# Nanobody mutations against Striga small ubiquitin-related modifier protein

The target, small ubiquitin-related modifier protein from Striga: MASAKVKKESEGPITVKIQIDRGGQIGQQSRSFTIHMDDPLRRIMLDFCDFFNLIYPLLRFTFEGLRIRESHTARDLGIEDGDVIDVFSEATGGYMLKINS

The starting nanobody, numbered sequentially like the target: QVQLVESGGGLVQAGGSLRLSCAASGFTIENYRNRWYRQAPGKEREWVAAIKPDGSGTYYADSVKGRFTISRDNAKNTVYLQMNSLKPEDTAVYYCNVSETDPYGRNIFYWGQGTQVTVSA

Folding the sequences together gives this model.
């Protein structure tokens, strides 16, 4: 008997949007990602930073106020298709301008 | 003043039942998705259940499927978690969350203060 993949009523991939409000003329920046419910969120958080030229360690990724850890999955946090991850700066207000320039 | 207040927690023996309530005031939950979370000592807050704003879909973590039932009564501005066949591993502070995304993509959400559920062997 082969140990082939088991076909079950599986959850399809979900789309999650990550967004940051940079303020000023930049405004909101967002990007959507397609992930599986059990994928660690680290990859899309890093990809978001790379895409927008942001410095990952200076940011806090949250789902409805809960801080997202790198090993968290959508399943761990109850994130569903179409949900949004909000990103905030760890810095004070002036710090964001320094990053953007 | 906006509030989201959980109630109905307590001490119960394994195999017992509790019904948690989460009452909103200062805003209407009609357009909000409700989720329940729980946090056991020394652990991270984990998702338990969710219900769509209109009640058309309910979703459960595998650890509670078949034992817990999420429901809502929009006319009473209240959401519920019926917990049956409770186990010691269900011991946690249970938190009510409601959320929606506005037309501009902003998340609007509220958390309650939590209610303690303790299940003794």
């Amino acid at each position: 008997m082969a140990s082939a993949k088991v076909k079950k009523e599986s959850e399809g991939p979900i789309t999650v949007k990550i967004q940051i409000d940079r303020g000023g003329q930049i405004g909101q920046q967002s990007r959507s990602f397609t992930i599986h419910m059990d994928d660690p969120l680290r990859r899309i958080m890093l990809d978001f930073c790379d895409f927008f030229n942001l410095i990952y360690p200076l940011l806090r990724f949250t789902f409805e106020g809960l801080r997202i850890r790198e090993s968290h999955t959508a399943r761990d946090l109850g994130i569903e298709d179409g949900d949004v991850i909000d990103v905030f700066s760890e810095a004070t207000g002036g710090y964001m301008l320094k990053i953007n320039s | 003043q906006v509030q989201l207040v959980e109630s109905g927690g307590g001490l119960v023996q394994a195999g017992g039942s509790l019904r948690l309530s989460c009452a909103a005031s200062g805003f209407t939950i009609e357009n909000y998705r409700n989720r329940w979370y729980r946090q056991a000592p020394g652990k991270e807050r984990e998702w338990v259940a969710a219900i769509k704003p209109d009640g058309s879909g309910t979703y459960y973590a595998d650890s509670v499927k078949g034992r817990f039932t999420i429901s809502r009564d929009n006319a009473k501005n209240t959401v519920y978690l019926q917990m049956n066949s409770l186990k010691p591993e269900d011991t946690a502070v249970y938190y009510c969350n409601v959320s929606e995304t506005d037309p501009y993509g902003r998340n609007i959400f509220y958390w309650g203060q939590g209610t303690q559920v303790t299940v003794s062997a």

All structures here are predicted, and every verdict on binding is scored from them rather than measured.

## 1. Position 35

What follows from mutating the nanobody's arginine 35 to lysine, in CDR1?

Predicted affinity increases, making this mutant the current lead. Arginine touches target Phe63, hydrogen-bonds to the Gly78 backbone and forms salt bridges with Glu64, Glu80 and Asp83. Lysine keeps only the Glu64 bridge, but nanobody Arg33 now reaches Glu64 too. The slimmer cation may let these neighbours share the acidic patch more comfortably.

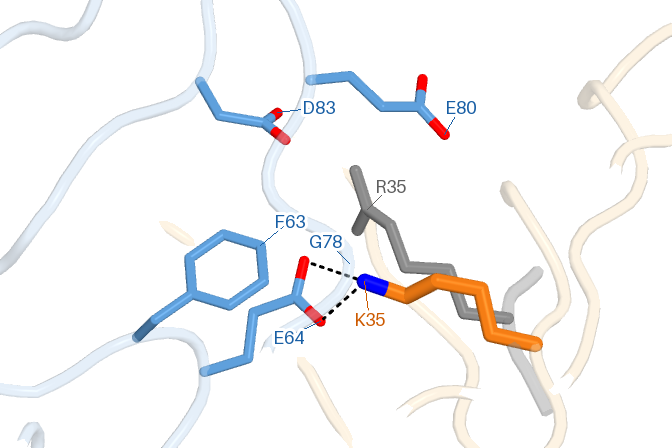
Arginine 35 to lysine near Glu64, Glu80 and Asp83, with the old side chain gray, the new orange and target residues blue. Only one of the repeated predictions is pictured each time, with dashes for its possible hydrogen bonds; some don't hold up in repeat predictions, and the text doesn't count them.

## 2. Position 106

How does changing arginine 106 to proline in CDR3 affect the current lead?

The modelled interaction gets much weaker. Neither residue holds a steady target contact, yet the pose shifts, and nanobody Asn97 loses its hydrogen bond to target Glu64. Proline may distort the loop, or the positive charge may be missed.

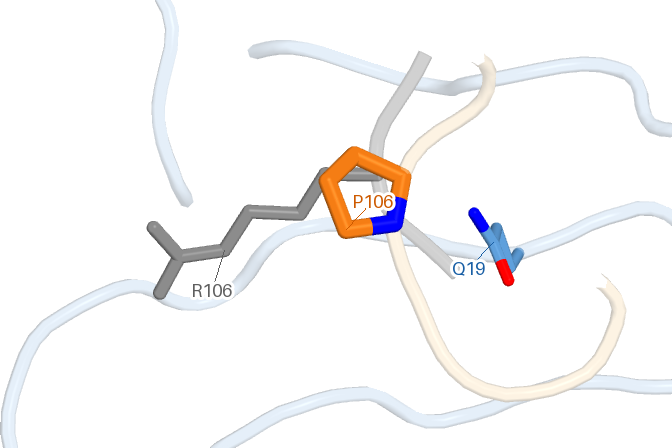
Arginine 106 to proline, with target Gln19.

## 3. Position 59

What is the effect of mutating tyrosine 59 to proline in CDR2?

The mutant is superior by the score and becomes the current lead, retaining Lys35. Tyrosine has no lasting target contact, and proline only grazes target Glu80. So little contact cannot explain the gain, though reduced bulk or a stiffer backbone might.

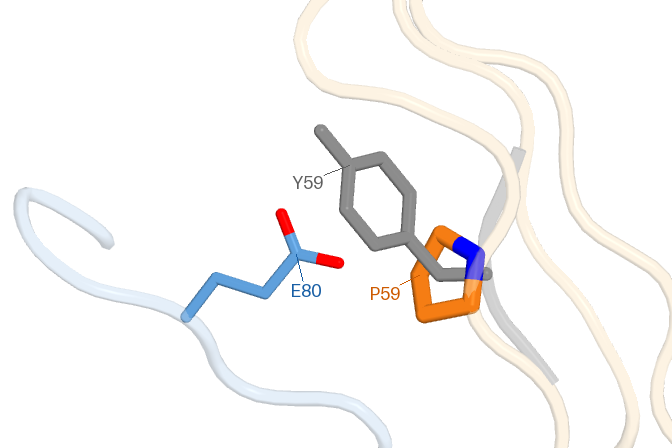
Tyrosine 59 to proline, with target Glu80.

## 4. Position 35

What happens on mutating the nanobody's lysine 35 to histidine?

This is predicted to be severely damaging. Lysine pairs with target Glu64, whereas the mutant cannot be placed reliably. Shorter and mostly uncharged, histidine probably cannot sustain that salt bridge.

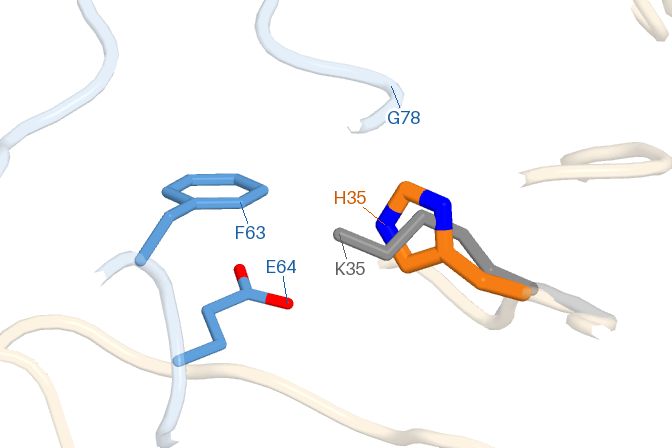
Lysine 35 to histidine, overlaid on the current lead's pose, with target Phe63, Glu64 and Gly78.

## 5. Position 107

How does the current lead respond to mutating asparagine 107 to phenylalanine in CDR3?

Predicted affinity decreases sharply. Asparagine hydrogen-bonds to target Asp86 and the Val84 backbone, while the mutant finds no convincing binding position. A large ring may not fit against this target strand.

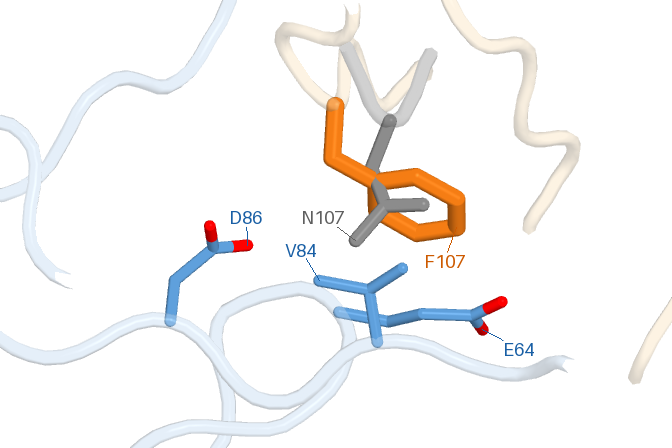
Asparagine 107 to phenylalanine, with target Glu64, Val84 and Asp86.

## 6. Position 33

What does changing arginine 33 to lysine do in CDR1?

The modelled interaction gets weaker. Arginine bridges target Glu64, Glu80 and Asp83, but lysine pairs only with Asp83. Arginine's broad guanidinium group seems better able to span these carboxylates.

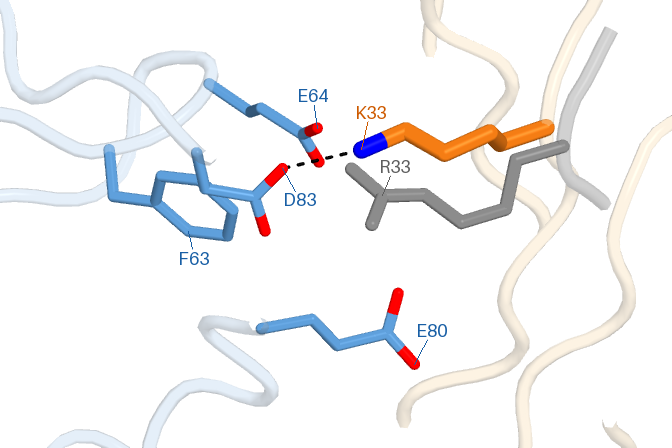
Arginine 33 to lysine, with target Glu64, Glu80 and Asp83.

## 7. Position 107

What results from mutating the nanobody's asparagine 107 to tyrosine?

The mutant is far inferior by the score. Tyrosine still hydrogen-bonds to the backbone of target Val84 and rests against Glu64 and Val84, but loses the Asp86 bond. Both aromatic replacements fare badly despite their different polarity, suggesting that bulk is the problem.

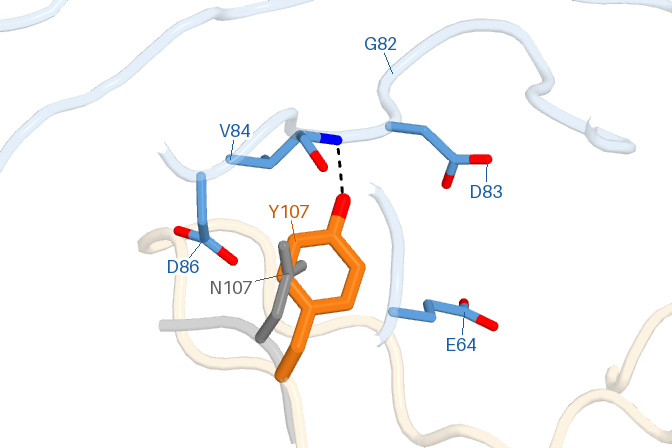
Asparagine 107 to tyrosine, with target Glu64, Val84 and Asp86.

## 8. Position 59

How does mutating proline 59 to phenylalanine in CDR2 turn out?

Predicted affinity decreases greatly. Proline's faint touch on target Glu80 disappears, too small a change to explain the drop. Since tyrosine also trails proline, the site may prefer a compact, constrained residue.

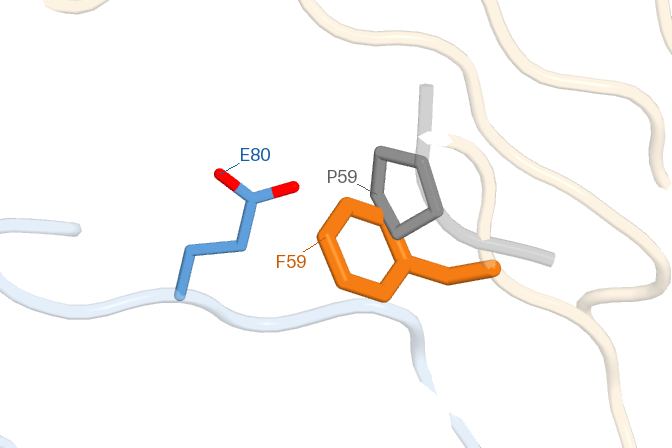
Proline 59 to phenylalanine, with target Glu80.

## 9. Position 97

What comes of changing asparagine 97 to lysine in CDR3?

The mutation is predicted to be tolerated, with no clear gain, so Asn97 stays. A salt bridge replaces the hydrogen bond to target Glu64. Meanwhile, nanobody Lys35 leaves Glu64 for Asp83 and the Gly78 backbone, so the extra charge appears mainly to reshuffle partners.

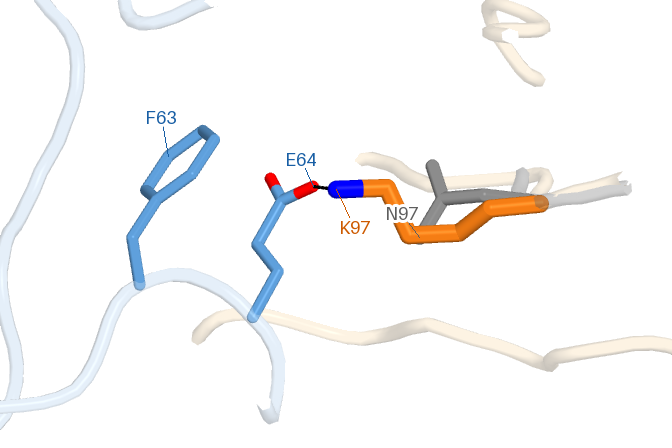
Asparagine 97 to lysine, with target Phe63 and Glu64.

## 10. Position 106

What happens when the CDR3 mutation is arginine 106 to leucine?

The modelled interaction gets far weaker. The pose moves, and leucine merely brushes target Lys98. Arginine has no stable contact to lose, but both uncharged replacements displace the nanobody, hinting at a role in loop shape or longer-range attraction to the acidic surface.

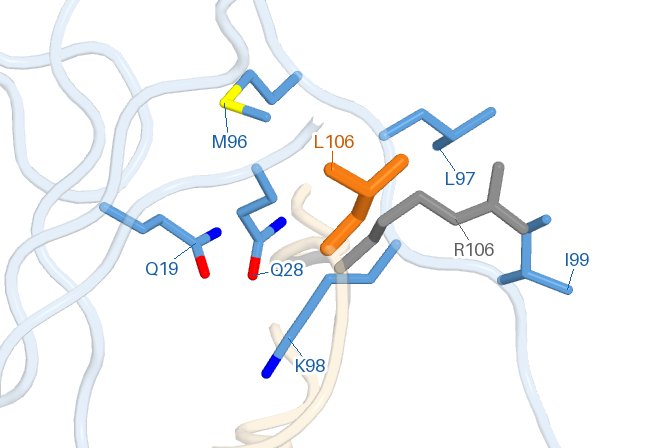
Arginine 106 to leucine, with target Gln19, Leu97 and Lys98.

## 11. Position 109

What is the result of mutating phenylalanine 109 to arginine in CDR3?

It is predicted to be highly damaging. Phenylalanine lies against target Glu64 and Gly65, whereas the mutant yields no dependable complex. Despite the nearby acid, this spot seems to need a flat packing surface more than a charge.

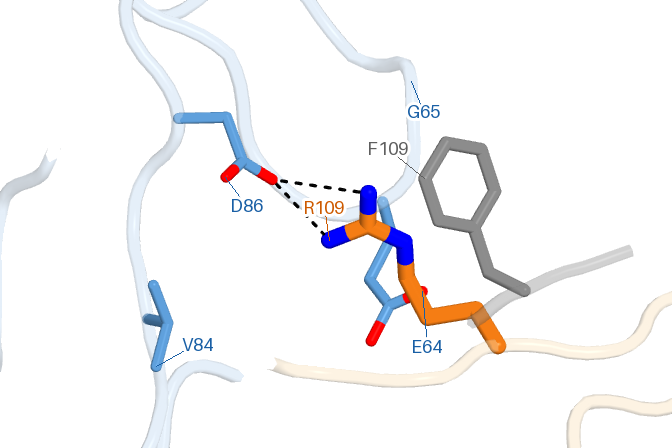
Phenylalanine 109 to arginine, with target Glu64 and Gly65.

## 12. Position 33

How does the nanobody fare on mutating arginine 33 to tyrosine?

Predicted affinity decreases steeply, and the mutant's placement is uncertain. Neutral tyrosine cannot reproduce the salt bridges to target Glu64, Glu80 and Asp83. Lysine's milder loss suggests that both charge and shape matter.

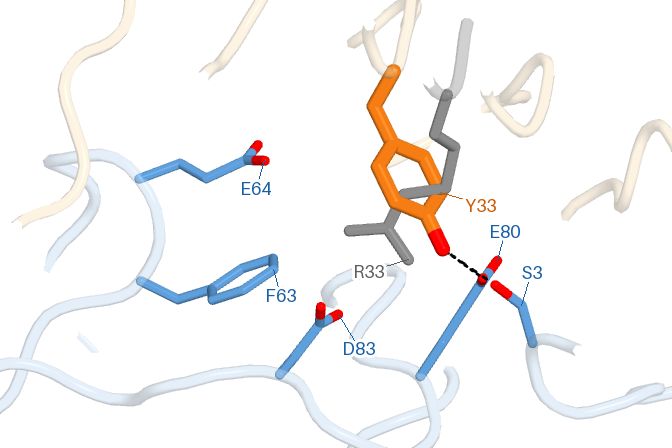
Arginine 33 to tyrosine, with target Glu64, Glu80 and Asp83.

## 13. Position 109

What does mutating the nanobody's phenylalanine 109 to tyrosine do?

The mutant is inferior by the score. Its ring still covers target Glu64 and Gly65, and the loss of nanobody Glu44's contact with target His72 does not clearly explain the decline. The hydroxyl may be costly to bury without a hydrogen-bond partner.

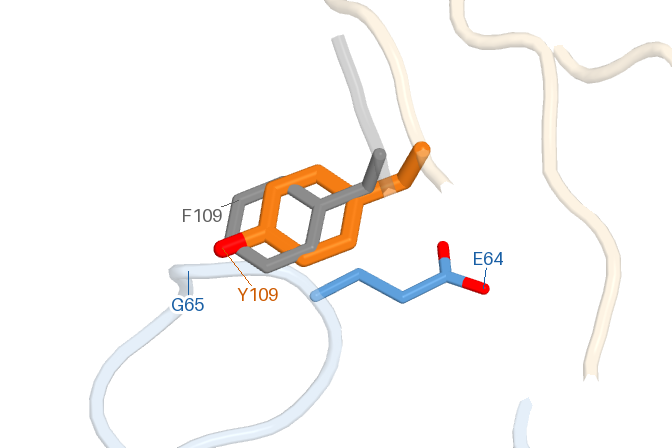
Phenylalanine 109 to tyrosine, with target Glu64 and Gly65.

## 14. Position 101

What follows from changing threonine 101 to isoleucine in CDR3?

This is predicted to be advantageous, and Ile101 joins Lys35 and Pro59 in the current lead. Threonine makes no persistent target contact, whereas isoleucine nestles against target Asp83 and Val84. The larger nonpolar side chain probably fills unused space.

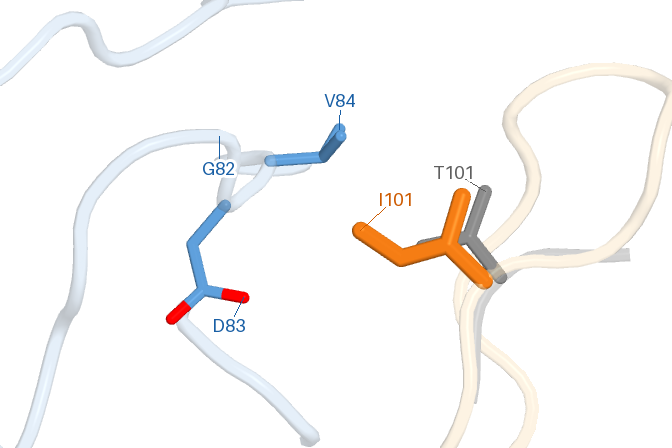
Threonine 101 to isoleucine, with target Asp83 and Val84.

## 15. Position 107

How does mutating the nanobody's asparagine 107 to serine compare?

Predicted affinity is essentially unchanged, and Asn107 stays. Serine gives up the hydrogen bonds to target Val84 and Asp86, only skimming Glu64 and Asp86. Those bonds therefore look dispensable, supporting size as the likelier trouble with the aromatic replacements.

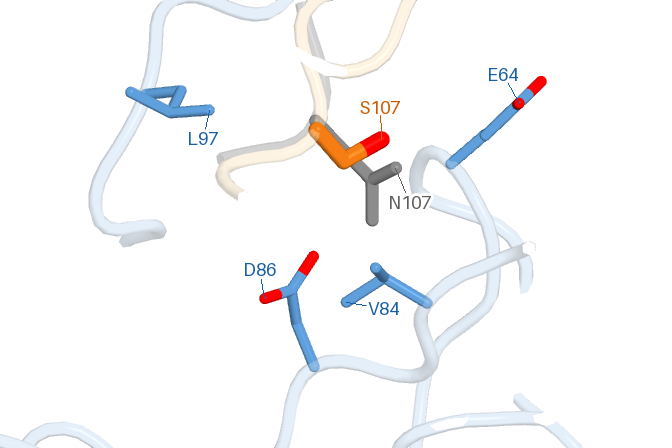
Asparagine 107 to serine, with target Glu64, Val84 and Asp86.

## 16. Position 105

What is the effect of mutating glycine 105 to valine in CDR3?

The modelled interaction gets substantially weaker. Glycine's backbone hydrogen-bonds to target Gln19, while valine keeps no regular target contact. The loop may need a backbone conformation that is easy for glycine but strained for a branched residue.

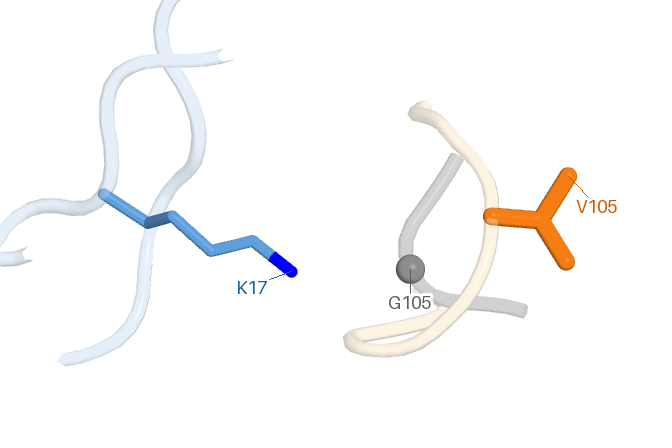
Glycine 105 to valine, with target Lys17.

## 17. Position 109

What happens on changing the nanobody's phenylalanine 109 to isoleucine?

The mutant is greatly inferior by the score. No trustworthy arrangement emerges without the ring over target Glu64 and Gly65. Hydrophobicity alone seems insufficient, since of the replacements tried only aromatic tyrosine preserves that packing.

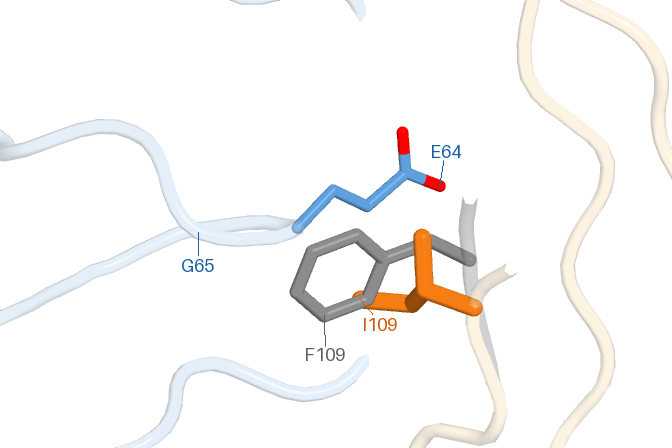
Phenylalanine 109 to isoleucine, with target Glu64 and Gly65.

## What the predictions favor

The best design is mutant 14, combining arginine 35 to lysine, tyrosine 59 to proline and threonine 101 to isoleucine. It is far superior to the start by the score, with a confidently modelled interface.

Its sequence: QVQLVESGGGLVQAGGSLRLSCAASGFTIENYRNKWYRQAPGKEREWVAAIKPDGSGTPYADSVKGRFTISRDNAKNTVYLQMNSLKPEDTAVYYCNVSEIDPYGRNIFYWGQGTQVTVSA

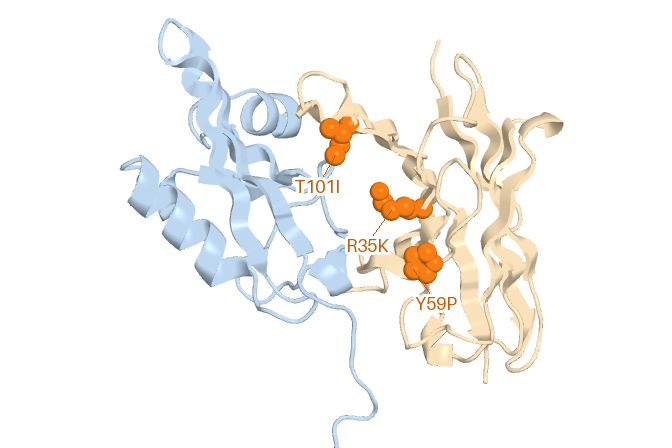
The final complex, with the target pale blue, the nanobody pale orange and side chains differing from the start as orange spheres.

Against the target's acidic patch of Glu64, Glu80 and Asp83, the predictions favor arginine at nanobody position 33 and lysine at 35. Nanobody Asn97 and Ser99 also hydrogen-bond to Glu64, and adding a charge at 97 brings no clear benefit.

In CDR3, they favor phenylalanine at 109 over target Glu64 and Gly65, isoleucine at 101 against Asp83 and Val84, glycine at 105 beside Gln19, and a small polar residue at 107. Pro59 in CDR2 and Arg106 in CDR3 are preferred despite little direct contact.

The nanobody framework supplies the rest, though no mutant tests it. Tyr37, Arg45, Trp47 and Trp111 pack around target Leu66 and Leu77, while Glu44 pairs with target Arg69.

The predictions argue against losing the positive charge at nanobody positions 33, 35 or 106, placing aromatic rings at 59 or 107, introducing a branched side chain at 105, or replacing Phe109.